Scientist: The target is the DNA recombination protein RecA, or possibly one domain of it. What site does our minibinder face?

Colleague: An exposed strand edge, flanked by largely hydrophobic helices and loops. All structures and outcomes here are computed, with effects judged from interface scores rather than experiments.

Scientist: The target sequence is: MPSLVAIDHLLNERHIWRGQGVVAPSGHQPTGNAELDTSLPGGGWPESALSELLVEVPGIGELQVLLPILARLSAAGERVVLIAPPYLPFPSGWLAAGVEMKQLTLIQASARDALWAAEQCLRSGSCGAVVLWPQRTDDRALRRLQIAAETGQTLAFAYRPLHEARNPSPAALRLTIQAQPAQVRVLKCRGGQPPARAFTLSAWGG

The starting binder is: MKTIKISRGGFDFDFEVEKNEDGSRVFKITISNDTFEMTLIYFADSDNDDDDEEIAQKISEAFVAANQ

The predicted pose of the binder on its target:
């Protein structure tokens, strides 16, 4: 059963008036890989949208793909939320990547409550980015996340297993991440043909 | 609302606990040391039989273990 505590309450330490910062729409955010950015129709991560990262095997360094955007957003004073990650954050690695940890919120919950929390965080408009690891998620749940990201003008990132590449998804951008060789490929990108090349994972900025 | 404070492994944990109508609990945890501060939110299901102090101990232990 979903929590009755409003997510906005959990994200604020006190009931103070909070003016919502208006994030001027840039359309897309740099990925931290300039070659990928120039190959994407929008030039980077689509804003107000769901992007999927389809991972061959968990723990292959796939988080490196998001560290640059998370660092940039948190340093700019925007909240970044990680929901039900499969492993606890390693603060020294996050600090070294430039993440402003005060802007980082980690939420741990059951799979059902994690999806609920993600949707609430996205819809609220109070976060710059929300990252989640949905398990056994159907198309309906993904559509709700995409709509919530649009509503709150928030970047949504979903890590999922690589085998989900064979299933359709409402995500605006879908990347596959493999270990050997350590590469990223574009499976789907809204607005154009996916580039046919791979991008080196080790070249991701940080 | 209940508060619990734990110091462990060089980190300070400040727990704020709220209980929902169905007996589930939400923990808002501020974790800090002299170099950083971060927020953890933990949703404890209504079928979790551990009391608040037990959950707080387990969370602090797991965090320290993951950072050593």
């Amino acid at each position: 059963m979903p929590s009755l505590v409003a997510i906005d309450h959990l994200l604020n330490e006190r009931h103070i008036w909070r003016g919502q910062g208006v994030v001027a729409p840039s359309g897309h955010q740099p990925t931290g890989n300039a070659e990928l950015d120039t190959s994407l129709p929008g030039g980077g991560w689509p804003e107000s949208a769901l992007s999927e990262l389809l991972v061959e095997v968990p723990g292959i360094g796939e988080l490196q793909v998001l560290l640059p955007i998370l660092a940039r957003l948190s340093a700019a004073g925007e909240r970044v939320v990680l929901i039900a990650p499969p492993y606890l954050p390693f603060p020294s690695g996050w600090l070294a990547a430039g993440v402003e940890m005060k802007q980082l919120t980690l939420i741990q919950a059951s799979a059902r409550d994690a999806l609920w929390a993600a949707e609430q965080c996205l819809r609220s408009g109070s976060c710059g980015a929300v990252v989640l690891w949905p398990q056994r998620t159907d198309d309906r749940a993904l559509r709700r996340l995409q709509i919530a990201a649009e509503t709150g003008q928030t970047l949504a990132f979903a890590y999922r297993p690589l085998h989900e590449a064979r299933n359709p998804s409402p995500a605006a951008l879908r990347l596959t991440i493999q270990a050997q060789p350590a590469q990223v490929r574009v499976l789907k990108c809204r607005g154009g043909q996916p580039p046919a090349r791979a991008f080196t994972l080790s070249a991701w900025g940080g | 609302m209940k508060t619990i404070k734990i110091s462990r492994g060089g980190f300070d944990f400040d727990f704020e606990v709220e209980k929902n109508e169905d007996g589930s609990r939400v923990f808002k945890i501020t974790i800090s040391n002299d170099t950083f501060e971060m927020t953890l939110i933990y949703f404890a299901d209504s079928d979790n039989d551990d009391d608040d102090e037990e959950i707080a101990q387990k969370i602090s232990e797991a965090f320290v273990a993951a950072n050593q």

How do they meet?

Colleague: The binder's fourth strand pairs with the target backbone from Lys102 to Gln108. Its third strand covers target Leu10, and its helix lies against target Leu88 and Pro91. Each step applies swaps to the working design, the best binder so far.

Scientist: The first step is Phe43Met, Ala66Phe and Asn67Leu. What happens?

Colleague: Phe43, on the pairing strand, contacts target Leu10, Ile107, Ala109, Asp113 and Trp116, while the helix residues Ala66 and Asn67 touch target Leu88 and Pro91, respectively. Predicted binding is reduced. Methionine keeps the backbone pairing but packs against only target Ile107 and Ala109. Losing the ring probably outweighs the added reach of Phe66 to target Pro89 and Phe90.

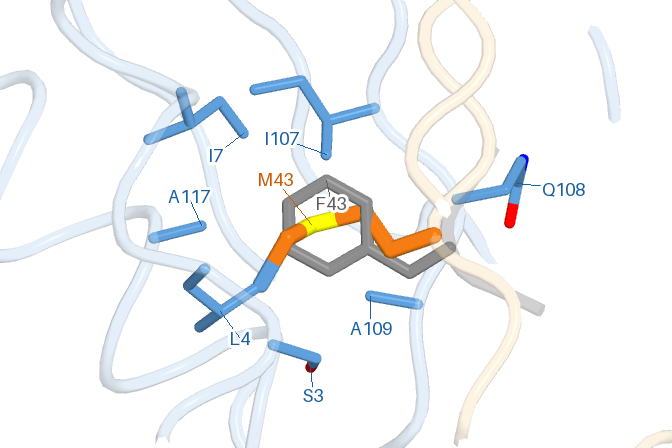
Phe43Met, with the old side chain gray, the new one orange, and target residues including Ile107 and Ala109 blue. In every panel, a dashed line is a polar contact in that particular model; a bond that most other predictions lack is treated as absent in the text.

Scientist: What about Asn20Met with Asn67Tyr?

Colleague: Asn20, on the second strand, grazes target Leu4 and Val5, and Asn67 rests on target Pro91. The variant is far inferior by the score. Met20 finds no lasting partner, Tyr67 adds none, and binder Glu21 and Phe43 lose target Leu4 and Leu10, respectively. Either swap could be responsible.

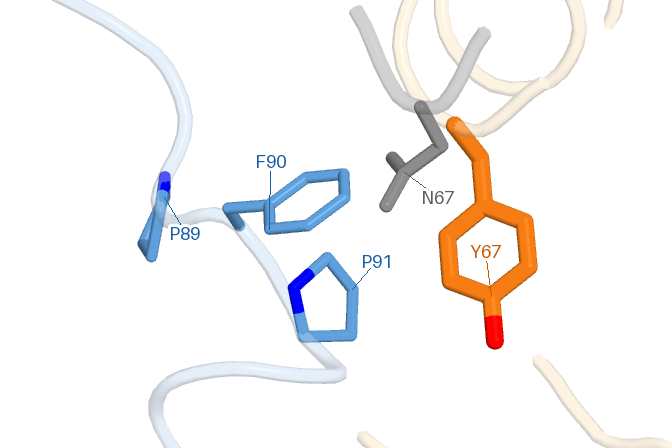
Asn67Tyr beside target Pro89, Phe90 and Pro91.

Scientist: And Glu18Thr with Phe36Tyr?

Colleague: Glu18, on the second strand, hydrogen-bonds to target His9, and the loop residue Phe36 covers target Pro91 and Met101. Predicted binding is improved, so this becomes the working design. Thr18 only brushes target Val5, while Tyr36 keeps both partners and adds target Leu95. Fuller coverage of that patch may help, though neither swap is tested alone.

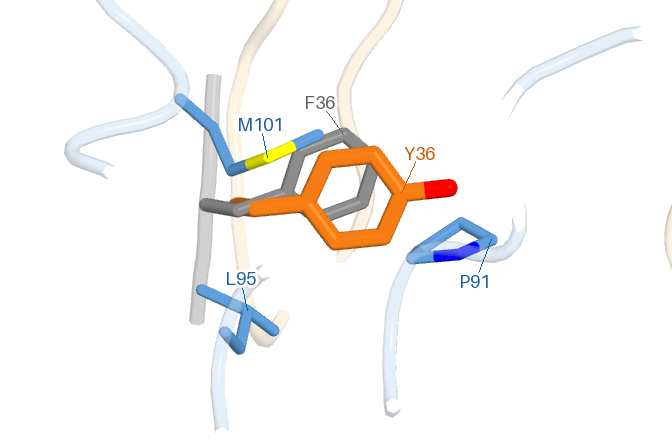
Phe36Tyr among target Pro91, Leu95 and Met101.

Scientist: How do Asp45Leu and Phe63Ile fare?

Colleague: Asp45, in a loop, sits near the like charge of target Asp113, and Phe63, in the helix, grazes target Leu88. The pair is predicted to be very harmful, and no reliable pose emerges. Removing a repulsion sounds attractive, but leucine may suit that polar spot poorly, or the helix may need its aromatic ring.

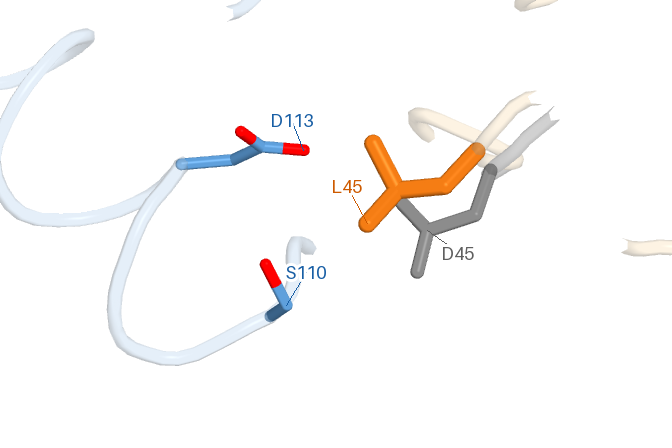
Asp45Leu overlaid on the earlier pose, near target Ser110 and Asp113.

Scientist: What do Asp22Val and Lys28Leu do?

Colleague: The loop residue Asp22 brushes target Met1, and Lys28, on the third strand, hydrogen-bonds to the backbone of target Leu10. This is a much poorer predicted binder. Neither new residue holds a contact, and the pose shifts, costing packing on target Leu10 and Leu88 and a backbone bond to target Leu104. Leucine's side chain cannot donate lysine's hydrogen bond, which may help position the sheet.

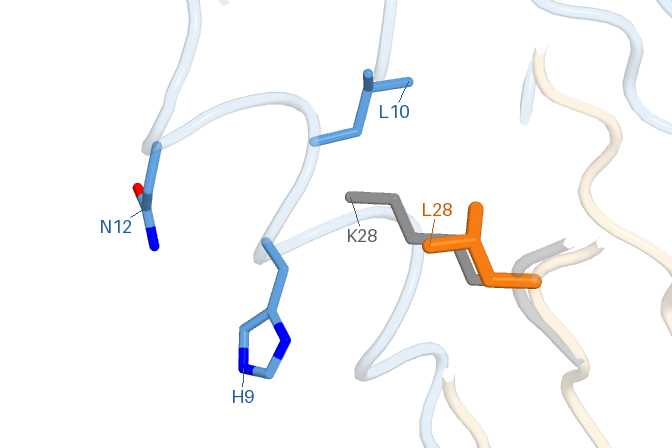
Lys28Leu near target His9, Leu10 and Asn12.

Scientist: Take Tyr36Phe, Tyr42Ser and Asn67Leu together.

Colleague: Tyr36 covers target Pro91, Leu95 and Met101, Tyr42 on the pairing strand grazes target Gln108, and Asn67 touches target Pro91. Predicted binding is greatly reduced. Phe36 loses target Leu95, while the other two keep their contacts. Binder Phe43 also loses target Asp113, Trp116 and its backbone bond to Gln108, so perhaps the neighboring serine loosens that end of the strand.

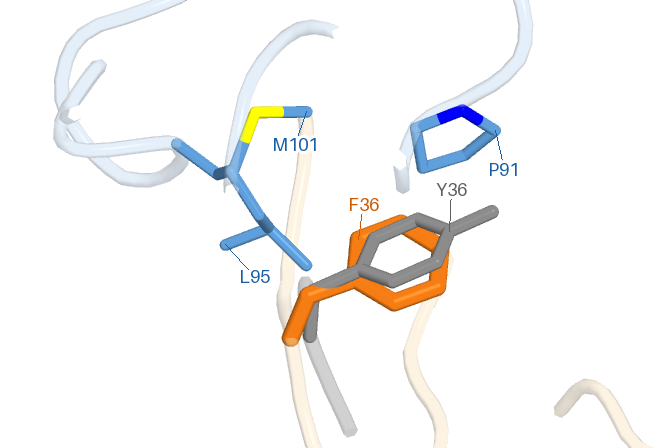
Tyr36Phe with target Pro91, Leu95 and Met101.

Scientist: What about Ile41Trp with Ala66Leu?

Colleague: Ile41, on the pairing strand, nestles among target Leu10, Thr105 and Ile107, with backbone bonds to target Leu106 and Gln108. Ala66 touches target Leu88. By the score, the result is far inferior. It has no dependable pose, plausibly because tryptophan is too bulky to let the strands meet, though Leu66 may contribute.

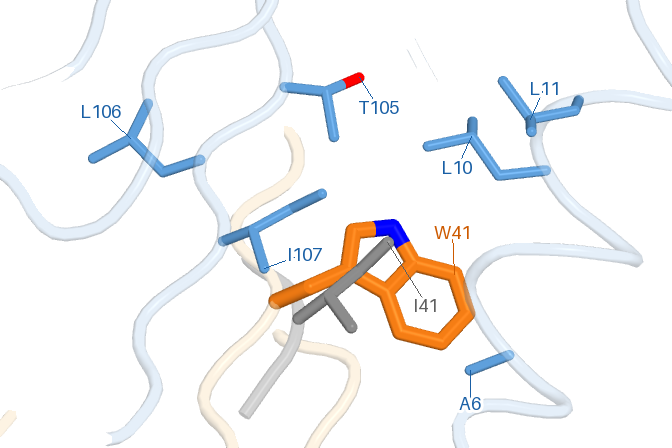
Ile41Trp among target Leu10, Thr105 and Ile107.

Scientist: And Met38Tyr with Thr39Arg?

Colleague: Both lie on the pairing strand. Met38 touches target Met101, while Thr39 rests on target Thr105 and bonds to the backbone of target Leu104 and Leu106. The swaps are predicted to be very harmful. The binder's placement becomes uncertain, and two larger side chains may crowd the junction between the strands.

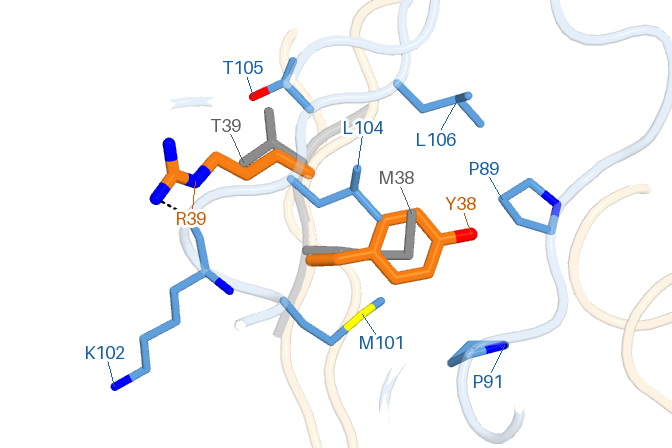
Met38Tyr and Thr39Arg near target Met101, Leu104, Thr105 and Leu106.

Scientist: What comes of Asn20Asp, Val26Met and Ser46Asp?

Colleague: Asn20 now touches target Ser3, Val26 on the third strand contacts target Leu10, and the loop residue Ser46 has no steady partner. The variant is a poorer predicted binder. Asp20 merely skims target Pro2 and Ser3, Met26 only grazes target Leu10, and Asp46 stays unengaged. Looser packing is a likely cause.

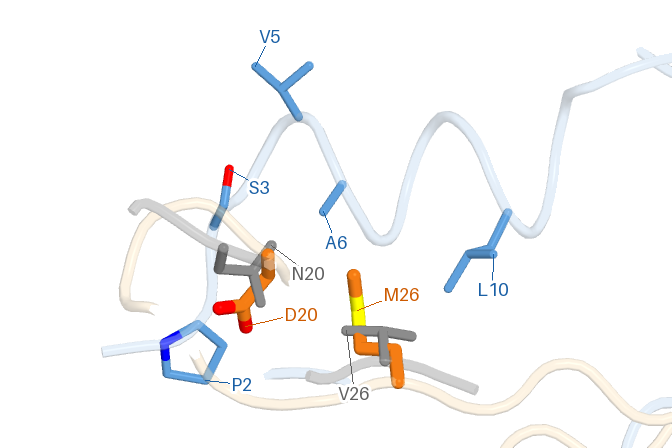
Asn20Asp and Val26Met near target Pro2, Ser3 and Leu10.

Scientist: How about Val17Ile, Ile29Val and Tyr36Phe?

Colleague: The strand residues Val17 and Ile29 make no lasting target contact, and Tyr36 covers target Pro91, Leu95 and Met101. Predicted binding is essentially unchanged, and the working design stays. Ile17 and Val29 remain off the interface, and Phe36 keeps all three partners here, suggesting that the hydroxyl is dispensable.

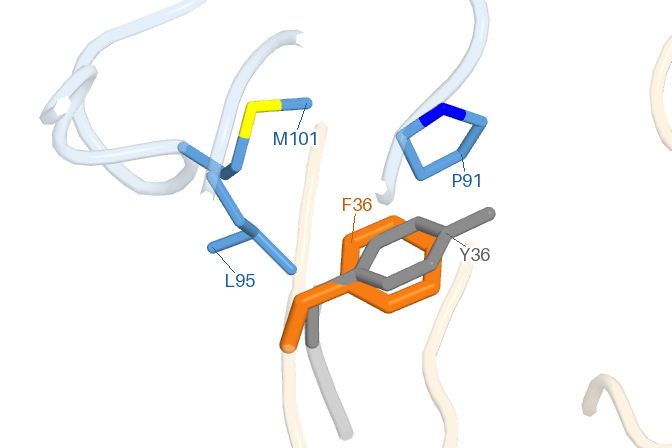
Tyr36Phe beside target Pro91, Leu95 and Met101.

Scientist: And Tyr36Arg, Phe63Val and Asn67Ser?

Colleague: Tyr36 and Asn67 both rest on target Pro91, and Phe63 brushes target Leu88. Predicted binding is sharply reduced, with no trustworthy pose. Bringing a charge to this hydrophobic patch while shrinking two helix side chains probably undermines its packing.

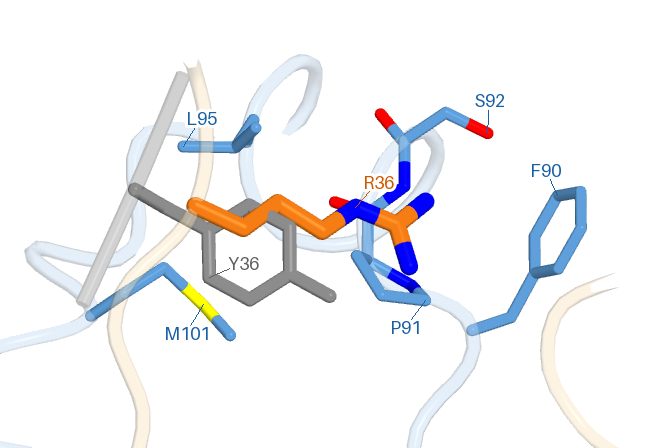
Tyr36Arg overlaid on the earlier pose, near target Pro91, Leu95 and Met101.

Scientist: What happens with Asn20His, Ser24Leu and Ile41Phe?

Colleague: Asn20 touches target Ser3, which Ser24 on the third strand also grazes, and Ile41 sits among target Leu10, Thr105 and Ile107. This is a far poorer predicted binder, and it cannot be placed with confidence. A ring at binder position 41 again looks hard to accommodate, although the other swaps cloud that inference.

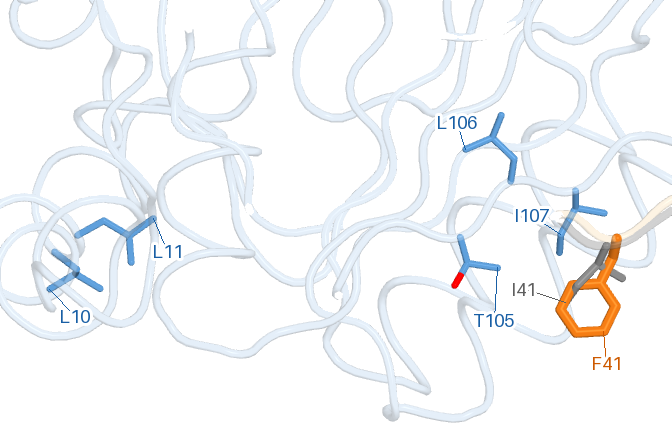
Ile41Phe among target Leu10, Thr105 and Ile107.

Scientist: What about Met38Val with Ile41Leu?

Colleague: Met38 contacts target Met101, and Ile41 contacts target Leu10, Thr105 and Ile107. The pair is far inferior by the score and yields no reliable pose. Leucine matches isoleucine in size, so bulk cannot explain every result at position 41. Isoleucine's shape may matter, since branching next to the backbone favors strands, but Val38 could also be responsible.

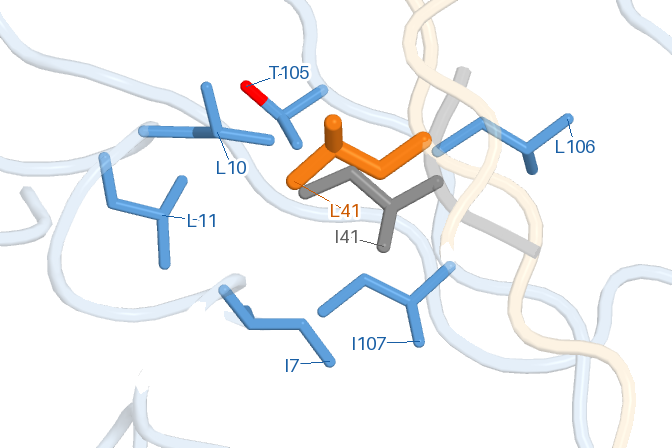
Ile41Leu near target Ile7, Leu10, Thr105 and Ile107.

Scientist: How do Ala62Gly, Phe63Tyr and Asn67Val fare?

Colleague: All are in the helix, where Ala62 and Phe63 skim target Leu88 and Asn67 touches target Pro91. The variant is superior by the score and becomes the working design. Gly62 has no steady contact, Tyr63 brushes target Leu88 and Pro91, and Val67 rests on that proline. Elsewhere, binder Asp22 gains a hydrogen bond to the backbone of target Met1. Valine may suit the nonpolar proline ring, but the credit is shared, and the earlier Leu67 variants show that hydrophobicity there guarantees nothing.

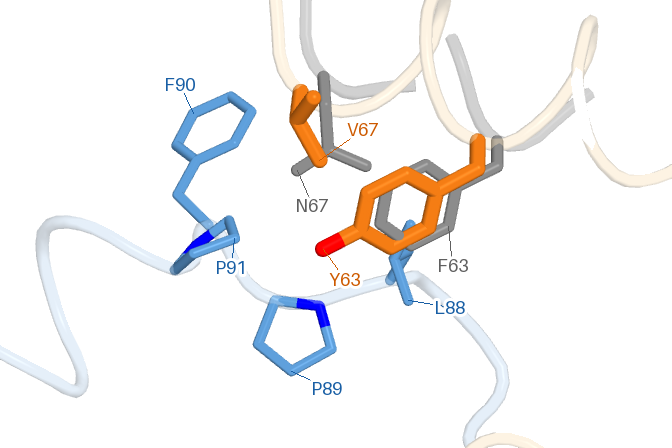
Asn67Val and Phe63Tyr beside target Leu88, Pro89, Phe90 and Pro91.

Scientist: And Val26Ile with Met38Ile?

Colleague: Val26 touches target Leu10, and Met38 now reaches target Met101 and Leu106. The swaps are predicted to be harmless, but bring no clear gain and are not kept. Ile26 holds target Leu10, and Ile38 keeps only target Leu106. Both positions seem to accept this hydrophobic substitute.

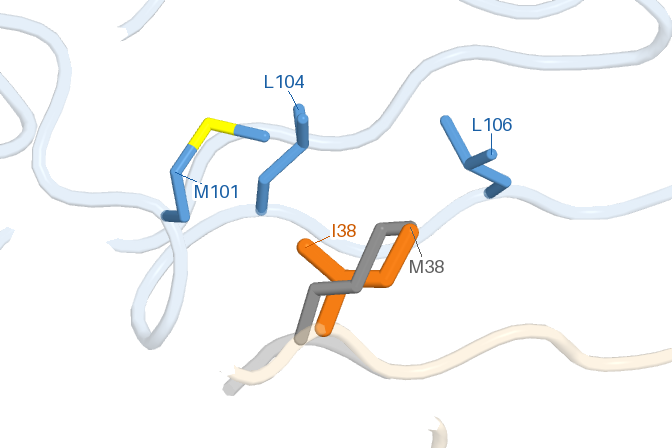
Met38Ile near target Met101, Leu104 and Leu106.

Scientist: What if Met38Ile comes with Glu21Asp and Ala44Ile?

Colleague: Met38 has those same two partners, while Glu21 in a loop and Ala44 on the pairing strand have no steady ones. Predicted binding is about unchanged, so the working design stands. Ile38 contacts target Leu104 and Leu106, perhaps offsetting the loss of target Met101. Asp21 and Ile44 stay unengaged.

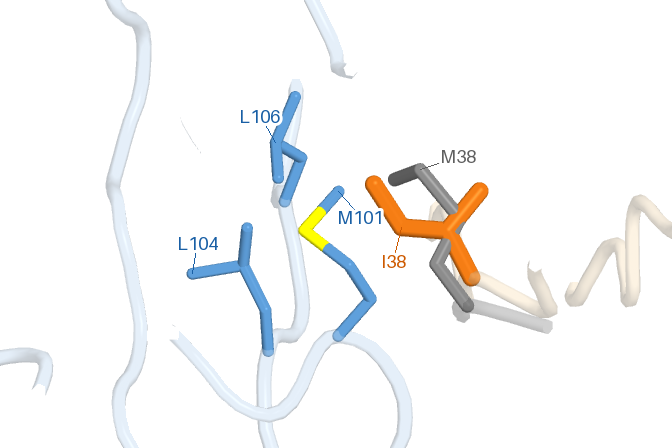
Met38Ile alongside target Met101, Leu104 and Leu106.

Scientist: What do Val26Ile and Asp45Leu give?

Colleague: Val26 lies on target Leu10, and Asp45 near target Asp113. Predicted binding is greatly reduced, with no dependable pose. Since Ile26 is tolerated in another variant and both Leu45 variants fare badly, suspicion falls on Asp45Leu. The contacts do not explain it, though aspartate may support the binder's loop shape.

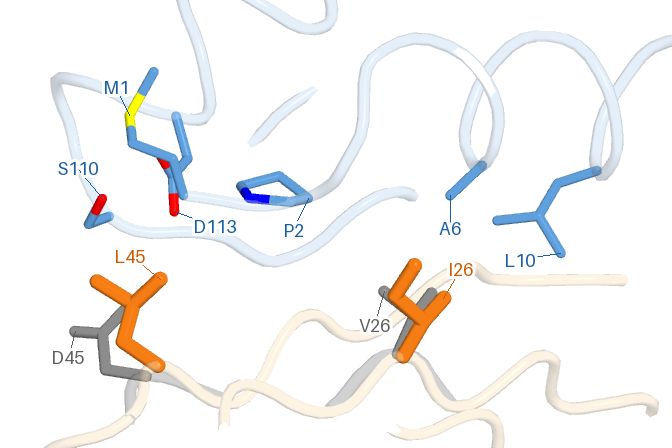
Val26Ile and Asp45Leu overlaid on the earlier pose, near target Leu10, Ser110 and Asp113.

Scientist: And Tyr36Phe, Tyr63Phe and Val67Asn?

Colleague: Tyr36 covers target Pro91, Leu95 and Met101, Tyr63 grazes target Leu88 and Pro91, and Val67 sits on target Pro91. Restoring these starting residues is predicted to be harmful. Phe63 keeps its light contacts, but Phe36 loses target Leu95 and Asn67 moves to target Phe90. Binder Asp22 also loses its hydrogen bond, and binder Phe43 loses target Pro2 and Ile7. Packing around the proline may influence how the whole binder sits.

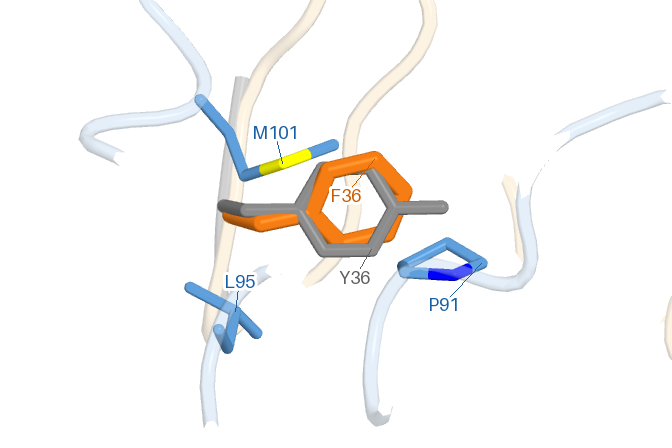
Tyr36Phe near target Pro91, Leu95 and Met101.

Scientist: Which design comes out best overall?

Colleague: The one carrying Glu18Thr, Phe36Tyr, Ala62Gly, Phe63Tyr and Asn67Val. It is a better predicted binder than the start, with a confidently modelled interface. Its sequence is: MKTIKISRGGFDFDFEVTKNEDGSRVFKITISNDTYEMTLIYFADSDNDDDDEEIAQKISEGYVAAVQ

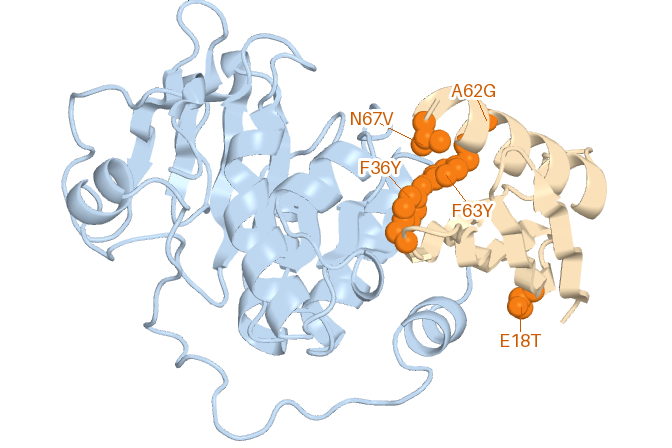
The final complex, with the target pale blue, the binder pale orange, and side chains that differ from the start as orange spheres.

Scientist: So what does this target want from a binder?

Colleague: The predictions favor a strand that pairs with the target backbone through binder Glu37, Thr39, Ile41 and Phe43. Along it, they favor isoleucine at 41 against target Leu10 and Ile107, phenylalanine at 43 reaching target Trp116, and methionine or isoleucine at 38. On one flank, they favor tyrosine or phenylalanine at binder position 36 over target Pro91, Leu95 and Met101, with Gly62, Tyr63 and Val67 together in the binder's helix. On the other, they favor valine or isoleucine at binder position 26 against target Leu10, and binder Lys28, which bonds to that leucine's backbone and forms a salt bridge with target Glu13.

Because the swaps come in groups, single-position lessons remain inferences. Still, the predictions argue against crowding the pairing strand, replacing binder Ile41 even with leucine, putting arginine at binder position 36, or trading binder Lys28 or Asp45 for leucine, even though that aspartate sits beside a like charge.